# Reading a nanobody interface on a ClpX-type ZB domain protein

## The starting design

We begin with a nanobody whose loops rest against a ClpX-type ZB domain-containing protein from Bdellovibrionota. Every structure and binding effect here, however believable, is a prediction and not a measurement.

Target sequence: MRTDLNELKNFLEYDFNKKMEFNPQYYKKAFARDLGISATALNEFLAGKRELSYKNINTVFRYINSRVHCSWCDRHKDNTKFLIQGPRNQYICNICVDKCNEIVRDYCR

Starting nanobody: QVQLQESGGGLVQAGGSLRLSCAASGSAIFYASATWYRQAPGKQREWVATMNRRGILFYASSVEGRFTLSRDNAKNTVYLQMNSLKPEDTAVYYCNLYRFGPDYWGQGTQVTVSS

Co-folded model of the target and the binder:
């Protein structure tokens, strides 16, 4: 997990920029609030000045994992074209629907 | 940055076996979904197998029963064991990882199955 902090930094920058594309008035302070960490902690982490504490890492991963995602391939909603909801809050994405279709075609020959 | 390197490809006779490896640098494999694709010359890239981060396995019908996907978190590596190989399995095999942001792709490893 320690060696993944650059990957986490890159994701947070990507996610923030994506939110700004939908709402140009979206700011780093609002992002920090949505993540559940202080703006100072977020800004210093992204600038490479300080690492996130264990508590802040856990909080950020709760944010990441709270996103709606495909129950089959784990892709989050924003990395798919669509998600279809099934029972018990299970979801399947367009990519996995295509995979299922391949299997069905083969069995129905 | 996460980088993937596929290995283990080569030339093998029909009925033989190969084990492909996908080694990740930067410890990306833990909590990742791993997928193998393959592409034969002049054909579209085809899905082969997926292991989600919980270890649930999905296989294309053309390989089910012959290929086994596994991972070794200590080595940060995903494996594709390919048994009972057929000439139709000839392709460049690509490893894909997904964790929570962008996809990571390897550059591929050639598998050639002679009749």
């Amino acid at each position: 997990m320690r060696t993944d902090l650059n990957e986490l930094k890159n994701f947070l920058e990507y996610d923030f920029n994506k939110k700004m594309e939908f709402n140009p008035q979206y700011y780093k302070k609002a992002f920090a609030r949505d993540l559940g960490i202080s703006a100072t902690a977020l800004n210093e982490f992204l600038a490479g000045k300080r690492e996130l504490s264990y508590k802040n890492i856990n909080t950020v991963f709760r944010y990441i994992n709270s996103r709606v995602h495909c129950s089959w391939c784990d892709r989050h909603k924003d990395n798919t074209k669509f998600l279809i909801q099934g029972p018990r809050n299970q979801y399947i994405c367009n990519i996995c629907v295509d995979k299922c279709n391949e299997i069905v075609r083969d069995y129905c020959r | 940055q996460v980088q993937l390197q596929e290995s283990g490809g080569g030339l093998v006779q029909a009925g033989g076996s190969l084990r492909l490896s996908c080694a990740a640098s930067g410890s990306a494999i833990f909590y990742a979904s791993a997928t193998w694709y393959r592409q034969a010359p002049g054909k579209q890239r085809e899905w082969v197998a997926t292991m989600n981060r919980r270890g649930i396995l999905f296989y294309a019908s053309s390989v089910e029963g012959r290929f086994t996907l596994s991972r070794d978190n200590a080595k940060n590596t995903v494996y594709l064991q390919m048994n009972s190989l057929k000439p139709e399995d000839t392709a460049v095999y690509y490893c894909n990882l997904y964790r929570f942001g962008p996809d990571y792709w390897g550059q591929g490893t050639q598998v050639t199955v002679s009749s």

Numbering runs sequentially along each chain, with no antibody scheme, and mutations are always in the binder.

The binder's Ser33 in CDR1 and Arg53 and Arg54 in CDR2 converge on the target's Asp74. In CDR3, Tyr98 lies along the target loop from Asp74 to Asn79, while Phe100 settles among the target's helical Leu8, Phe11, Phe61 and Ile64. The binder's framework also contributes, with Trp47 against the target's Lys99 and Ile103.

Each round is compared with the parent sequence, the best design up to that point.

## Charges around the target's Asp74 and Arg75

Round 1 combines Gly26Lys, Asn96Asp and Asp103Lys, and computed binding falls sharply. In the parent, the binder's Gly26 grazes the target's N-terminus, Asn96 grazes its Arg75, and Asp103 forms a salt bridge with that arginine. Lysine at 103 would turn attraction into repulsion, a plausible cause, but the variant has no reliable pose in which to check this.

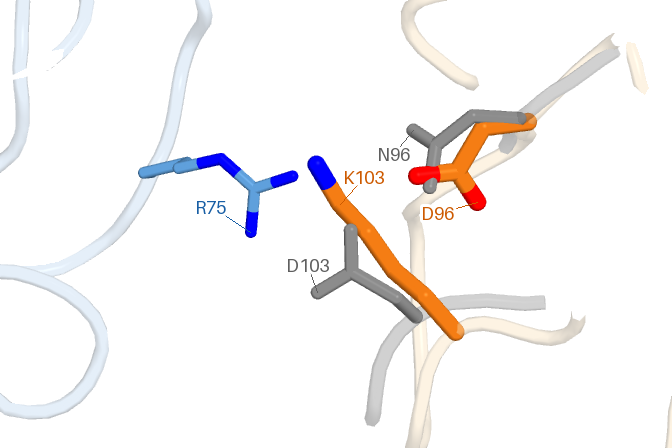
Asp103Lys and Asn96Asp laid onto the earlier pose by the target's Arg75, with old side chains gray, new ones orange and target residues blue. These views use one predicted model apiece and draw its polar contacts as dashes; a bond that most other predictions lack is treated as absent in the text.

Round 2, Arg53Asn with Gly101Tyr, underperforms badly in silico. Asparagine cannot keep the binder's Arg53 salt bridge to the target's Asp74, and tyrosine adds bulk where glycine only brushed the target's Asn79. No trustworthy placement emerges, so neither mutation can be singled out.

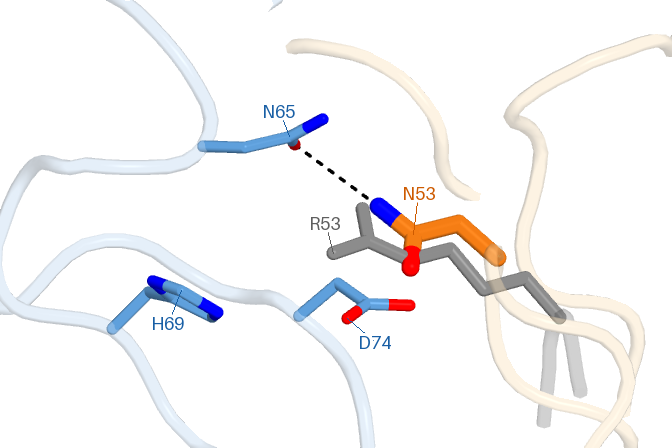
Arg53Asn with the target's Asn65, His69 and Asp74.

Round 3 repeats Arg53Asn and Gly101Tyr and adds Arg99Lys; computed binding is again far below the parent's. The binder's Arg99 pairs with the target's Glu7, and lysine preserves the charge needed for that. The pose remains unresolved, so we learn only that lysine does not rescue this pair.

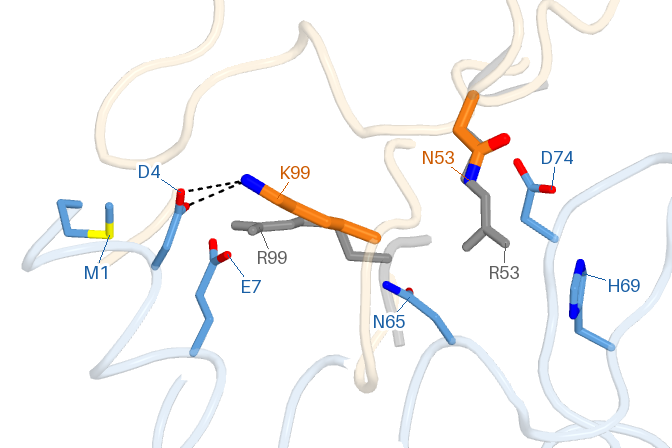
Arg53Asn and Arg99Lys with target residues including Glu7 and Asp74.

In round 4, Arg53Ser, Ile56Ser and Arg99Lys send computed binding down. The binder's Ile56 has no lasting target contact, whereas its two arginines hold the target's Asp74 and Glu7. Altering both salt bridges together may be costly, though no dependable pose confirms it.

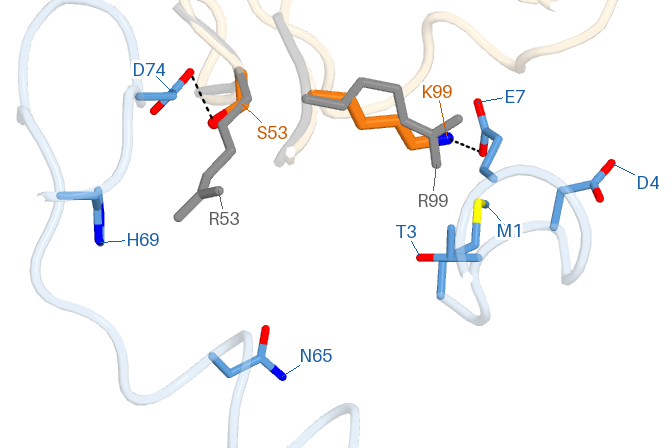
Arg99Lys and Arg53Ser with target residues including Asp4, Glu7 and Asp74.

## The target's Trp72 and the helical patch

Round 5 brings Tyr31Arg, Phe58Glu and Asn96Thr, and the variant heavily underperforms in silico. In the parent, the binder's Tyr31 leans on the target's Met1, Phe58 leans on its Trp72, and Asn96 sits near its Arg75. Replacing aromatic rings with charges probably suits those nonpolar partners poorly, but the new contacts cannot be read with confidence.

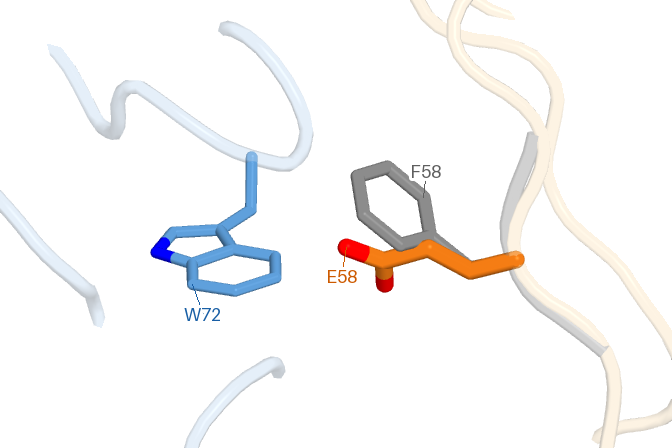
Phe58Glu laid onto the earlier pose beside the target's Trp72.

With Phe58Leu, Asn96Asp and Gly101Ile in round 6, computed binding drops steeply. Leucine stays hydrophobic but offers the target's Trp72 no flat ring, and the other mutations alter light contacts with the target's Arg75 and Asn79. The complex is too uncertain to apportion blame.

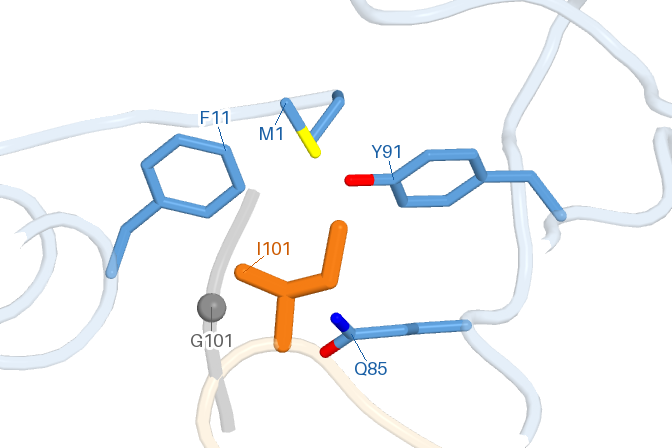
Gly101Ile with the target's Met1, Phe11, Gln85 and Tyr91.

Round 7 tries Thr50Ile, Asn96Asp and Phe100Met, and computed binding goes far down. Isoleucine cannot make the hydrogen bond from the binder's Thr50 to the target's Lys99, and flexible methionine replaces the ring seated in the helical patch. Again no pose is reliable. Aspartate at binder position 96 might seem a natural partner for the target's Arg75, yet every variant carrying it has fared poorly, always alongside other mutations.

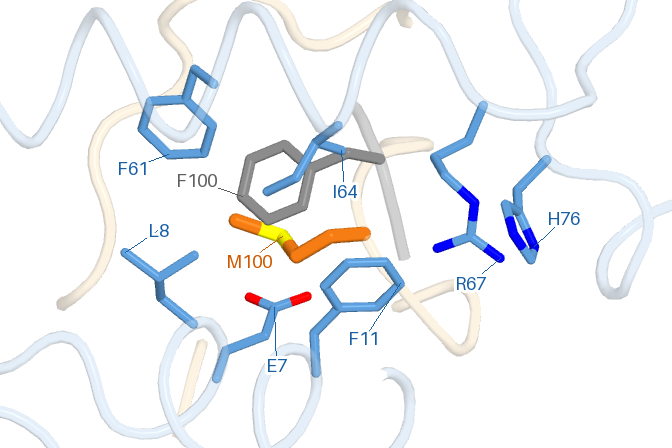
Phe100Met with target residues including Leu8, Phe11, Phe61 and Ile64.

## CDR1 and CDR3 along the target's helices

Round 8 introduces Gly26Glu, Gly101Tyr and Pro102Phe, and it outperforms the parent in silico. All three replace binder residues that made little or no contact. Glu26 now rests on the target's Asp4, and Phe102 covers its Asn10 and Phe11. Tyr101 reaches the target's Phe11, Tyr14, His76 and Asp78, hydrogen bonding to its Arg67 and, through the backbone, to its Asn79. Elsewhere, the binder's Tyr31 meets the target's Phe61.

The added aromatic surface is a likely source of the gain, though no mutation is isolated. Tyr101 also appeared in rounds 2 and 3, so its surroundings evidently matter. All three mutations enter the parent sequence.

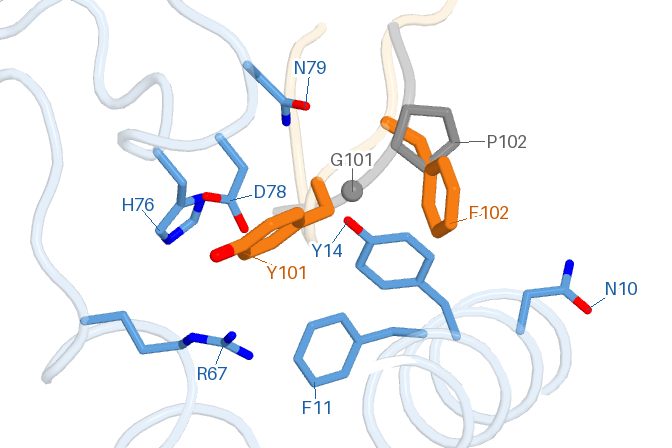
Gly101Tyr and Pro102Phe with target residues including Asn10, Phe11, Tyr14 and Arg67.

Round 9 pairs Tyr31Ser with the reversion Tyr101Gly, and computed binding declines. The binder's Ser31 loses touch with the target's Phe61, and Gly101 keeps only a glancing contact with the target's Asn79. The binder's Tyr98 also drops a hydrogen bond to the target's His76. This fits the idea that the rings supply useful packing, without revealing which matters more.

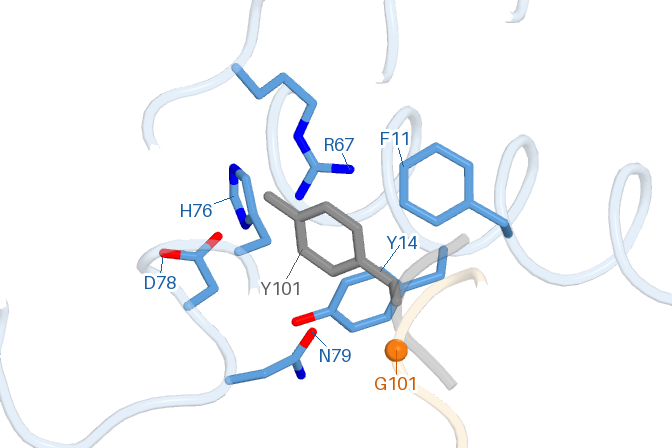
Tyr101Gly with target residues including Phe11, Tyr14, Arg67 and His76.

The round 10 variant, with Glu26Asn, Tyr31Trp and Thr50Trp, underperforms in silico. The binder's Asn26 shifts from the target's Asp4 to its Thr3, and Trp31 leaves the target's Phe61, only skimming Asp74. Trp50 gains packing against the target's Trp72, Cys96 and Lys99, but the binder's Ser33 and Asn52 lose hydrogen bonds to the backbone at target Cys73 and Ser71. Bulk at position 50 may displace these neighbours, so new contacts need not mean a net gain.

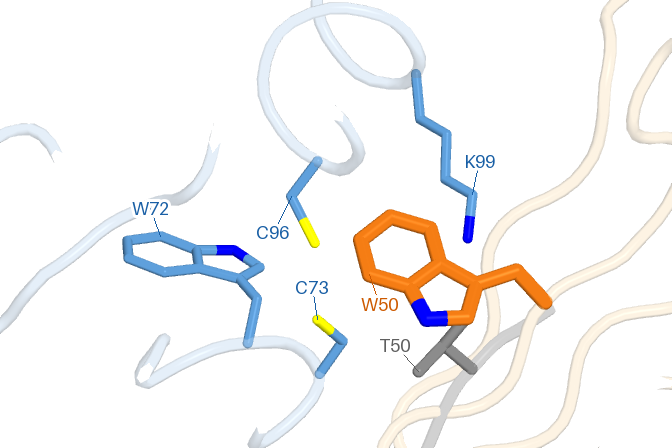
Thr50Trp with the target's Trp72, Cys73, Cys96 and Lys99.

Round 11 combines Tyr31Trp, Tyr59Gly and Arg99Lys, and computed binding goes up. This time the binder's Trp31 spreads its larger ring across the target's Ile57 and Phe61. The binder's Lys99 forms salt bridges with both Asp4 and Glu7 of the target, where arginine reached only Glu7. Binder position 59 stays marginal, near the target's Ile103.

The binder's Ser27 also gains a hydrogen bond to the target's Asp4, while Arg53 lets go of the target's His69. Broader packing and better charge pairing may share the credit, although both Trp31 and Lys99 have appeared in weaker combinations. All three mutations carry forward.

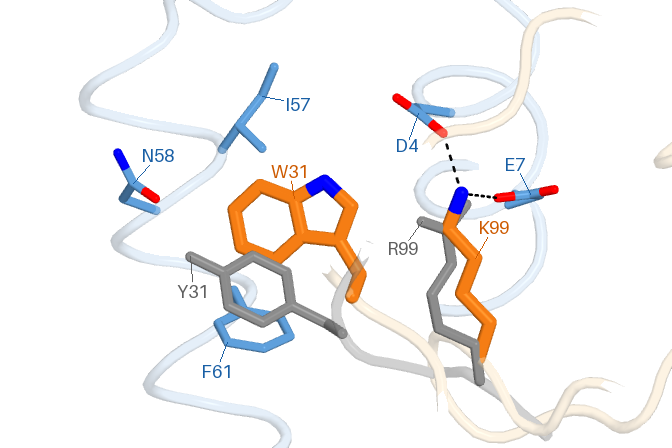
Tyr31Trp and Arg99Lys with the target's Asp4, Glu7, Ile57, Asn58 and Phe61.

## Aromatic and polar contacts across the three loops

In round 12, Ser33Arg, Arg53Asn and Tyr101Lys lower computed binding greatly. The parent's small Ser33 hydrogen bonds to the target's Asp74, with Arg53 alongside, and arginine at 33 may be too large despite its complementary charge. Lysine at 101 gives up the ring lying against the target's Phe11 and Tyr14. Without a credible pose, these remain inferences.

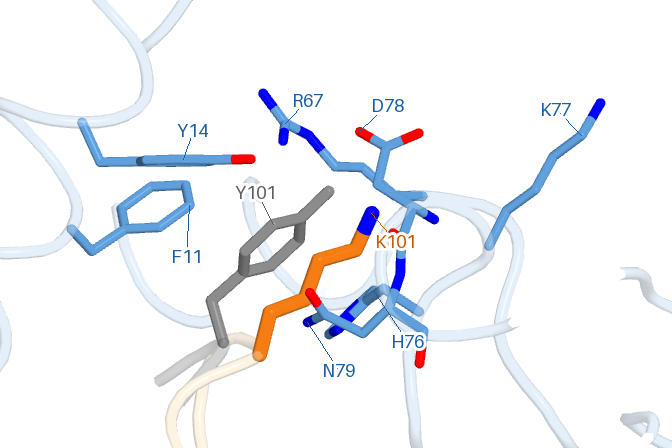
Tyr101Lys laid onto the earlier pose, with target residues including Phe11, Tyr14 and Asp78.

Round 13 makes Thr50Phe, Asn96Tyr and Phe102Val, and it underperforms by a wide margin in silico. In this parent, the binder's Asn96 hydrogen bonds to the target's Arg75, and Phe102 covers the target's Asn10, Phe11 and Tyr14. Valine would cover less, while new rings could crowd position 96 and the lightly engaged position 50. The model offers no firm placement to separate these effects.

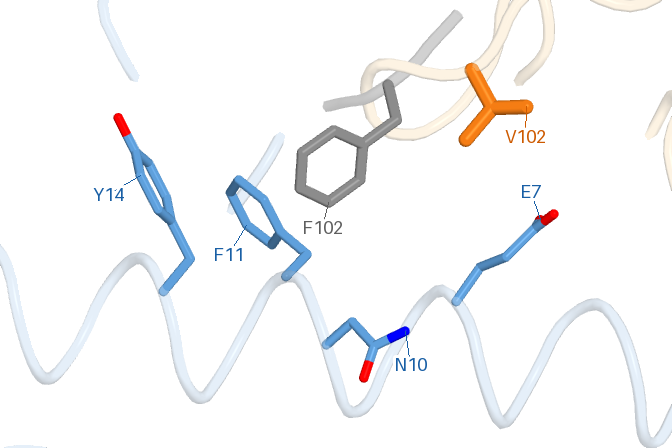
Phe102Val with the target's Glu7, Asn10, Phe11 and Tyr14.

Thr35Ala and Phe100Tyr make up round 14, and computed binding plunges. Binder position 35 has no stable target contact before or after. Tyr100 retains the target's Glu7, Leu8 and Ile64 but loses its Asp4 and Phe61, and the binder's Ser27 and Ala28 lose their hydrogen bonds to that Asp4. The added hydroxyl probably fits this largely nonpolar site badly, though an indirect effect of Ala35 cannot be excluded.

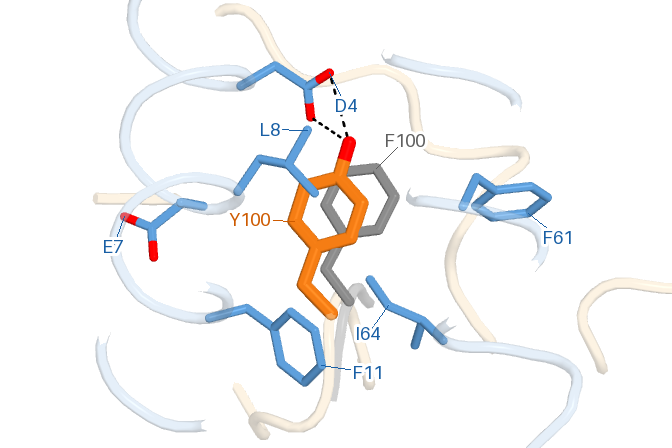
Phe100Tyr with target residues including Leu8, Phe61 and Ile64.

Round 15, with Ser27Glu, Phe58Gly and Tyr98Ile, severely underperforms in silico. Glutamate puts negative charge where the binder's Ser27 hydrogen bonded to the target's acidic Asp4 and Glu7. Glycine removes the ring from the target's Trp72 and Cys96, and isoleucine lacks tyrosine's hydroxyl for bonding around the target's His76 and Asn79. Any of these could hurt, and the pose is too doubtful to choose.

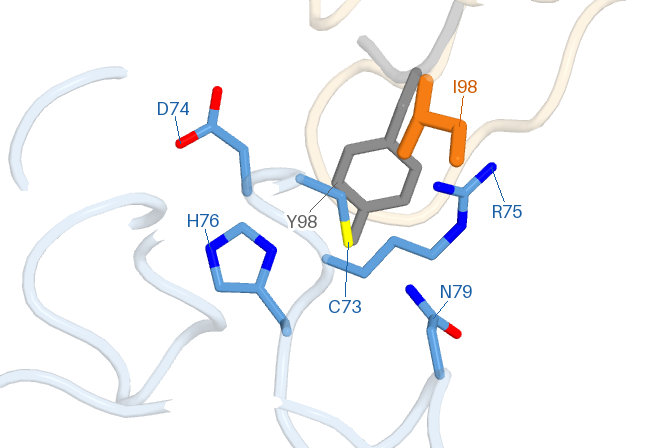
Tyr98Ile laid onto the earlier pose, with target residues including Asp74, Arg75, His76 and Asn79.

Round 16 combines Ser27Arg and Arg53Asn, and computed binding rises. The binder's Arg27 trades serine's hydrogen bonds for salt bridges with the target's Asp4 and Glu51, and neighbouring Glu26 gains a hydrogen bond to the backbone of target Leu5. The binder's Asn53 gives up the target's Asn65 but stays against its Phe61, hydrogen bonding to Asp74 through both side chain and backbone.

Positive charge at 27 plausibly suits this acidic corner. Asn53 also occurred in three poor variants, so we can say only that it is compatible with this setting. Both mutations are kept.

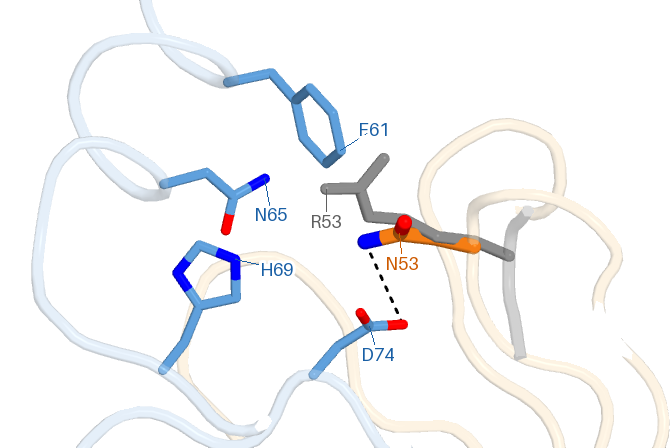
Arg53Asn with the target's Phe61, Asn65, His69 and Asp74.

## What this target wants from a binder

The round 16 design is the best overall. It far outperforms the start in silico, with moderate confidence in its predicted interface, and carries Gly26Glu, Ser27Arg, Tyr31Trp, Arg53Asn, Tyr59Gly, Arg99Lys, Gly101Tyr and Pro102Phe.

Final nanobody: QVQLQESGGGLVQAGGSLRLSCAASERAIFWASATWYRQAPGKQREWVATMNNRGILFGASSVEGRFTLSRDNAKNTVYLQMNSLKPEDTAVYYCNLYKFYFDYWGQGTQVTVSS

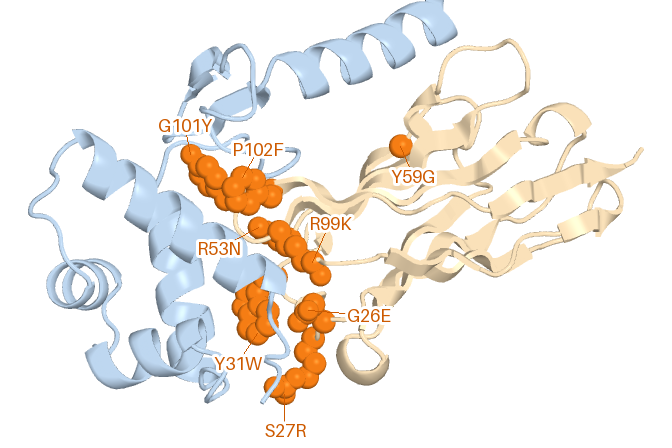
The whole final complex, with the target pale blue, the binder pale orange and side chains that differ from the start as orange spheres.

The predictions favor aromatic coverage of the target's helices. The binder's Phe100 fills the site around target Leu8, Phe61 and Ile64, Tyr101 and Phe102 cover target Phe11 and Tyr14, and Trp31 lies on target Ile57 and Phe61. They also favor positive side chains at binder positions 27 and 99, facing the target's Asp4, Glu7 and Glu51. The binder's Glu26 makes hydrogen bonds nearby, though it sits close to the like charge of target Glu7.

Along the target loop, the predictions favor keeping the binder's Ser33, Asn53 and Arg54 around Asp74, its Asn96 and Asp103 at Arg75, its Tyr98 against His76 and its Phe58 on Trp72.

They disfavor variants that strip away these rings, add a hydroxyl at binder position 100, enlarge 33 or 50, replace Asn96, or put negative charge at 27 or positive charge at 103. Each warning comes from combined mutations, so it is a guide to what to avoid and not a verdict on any single residue.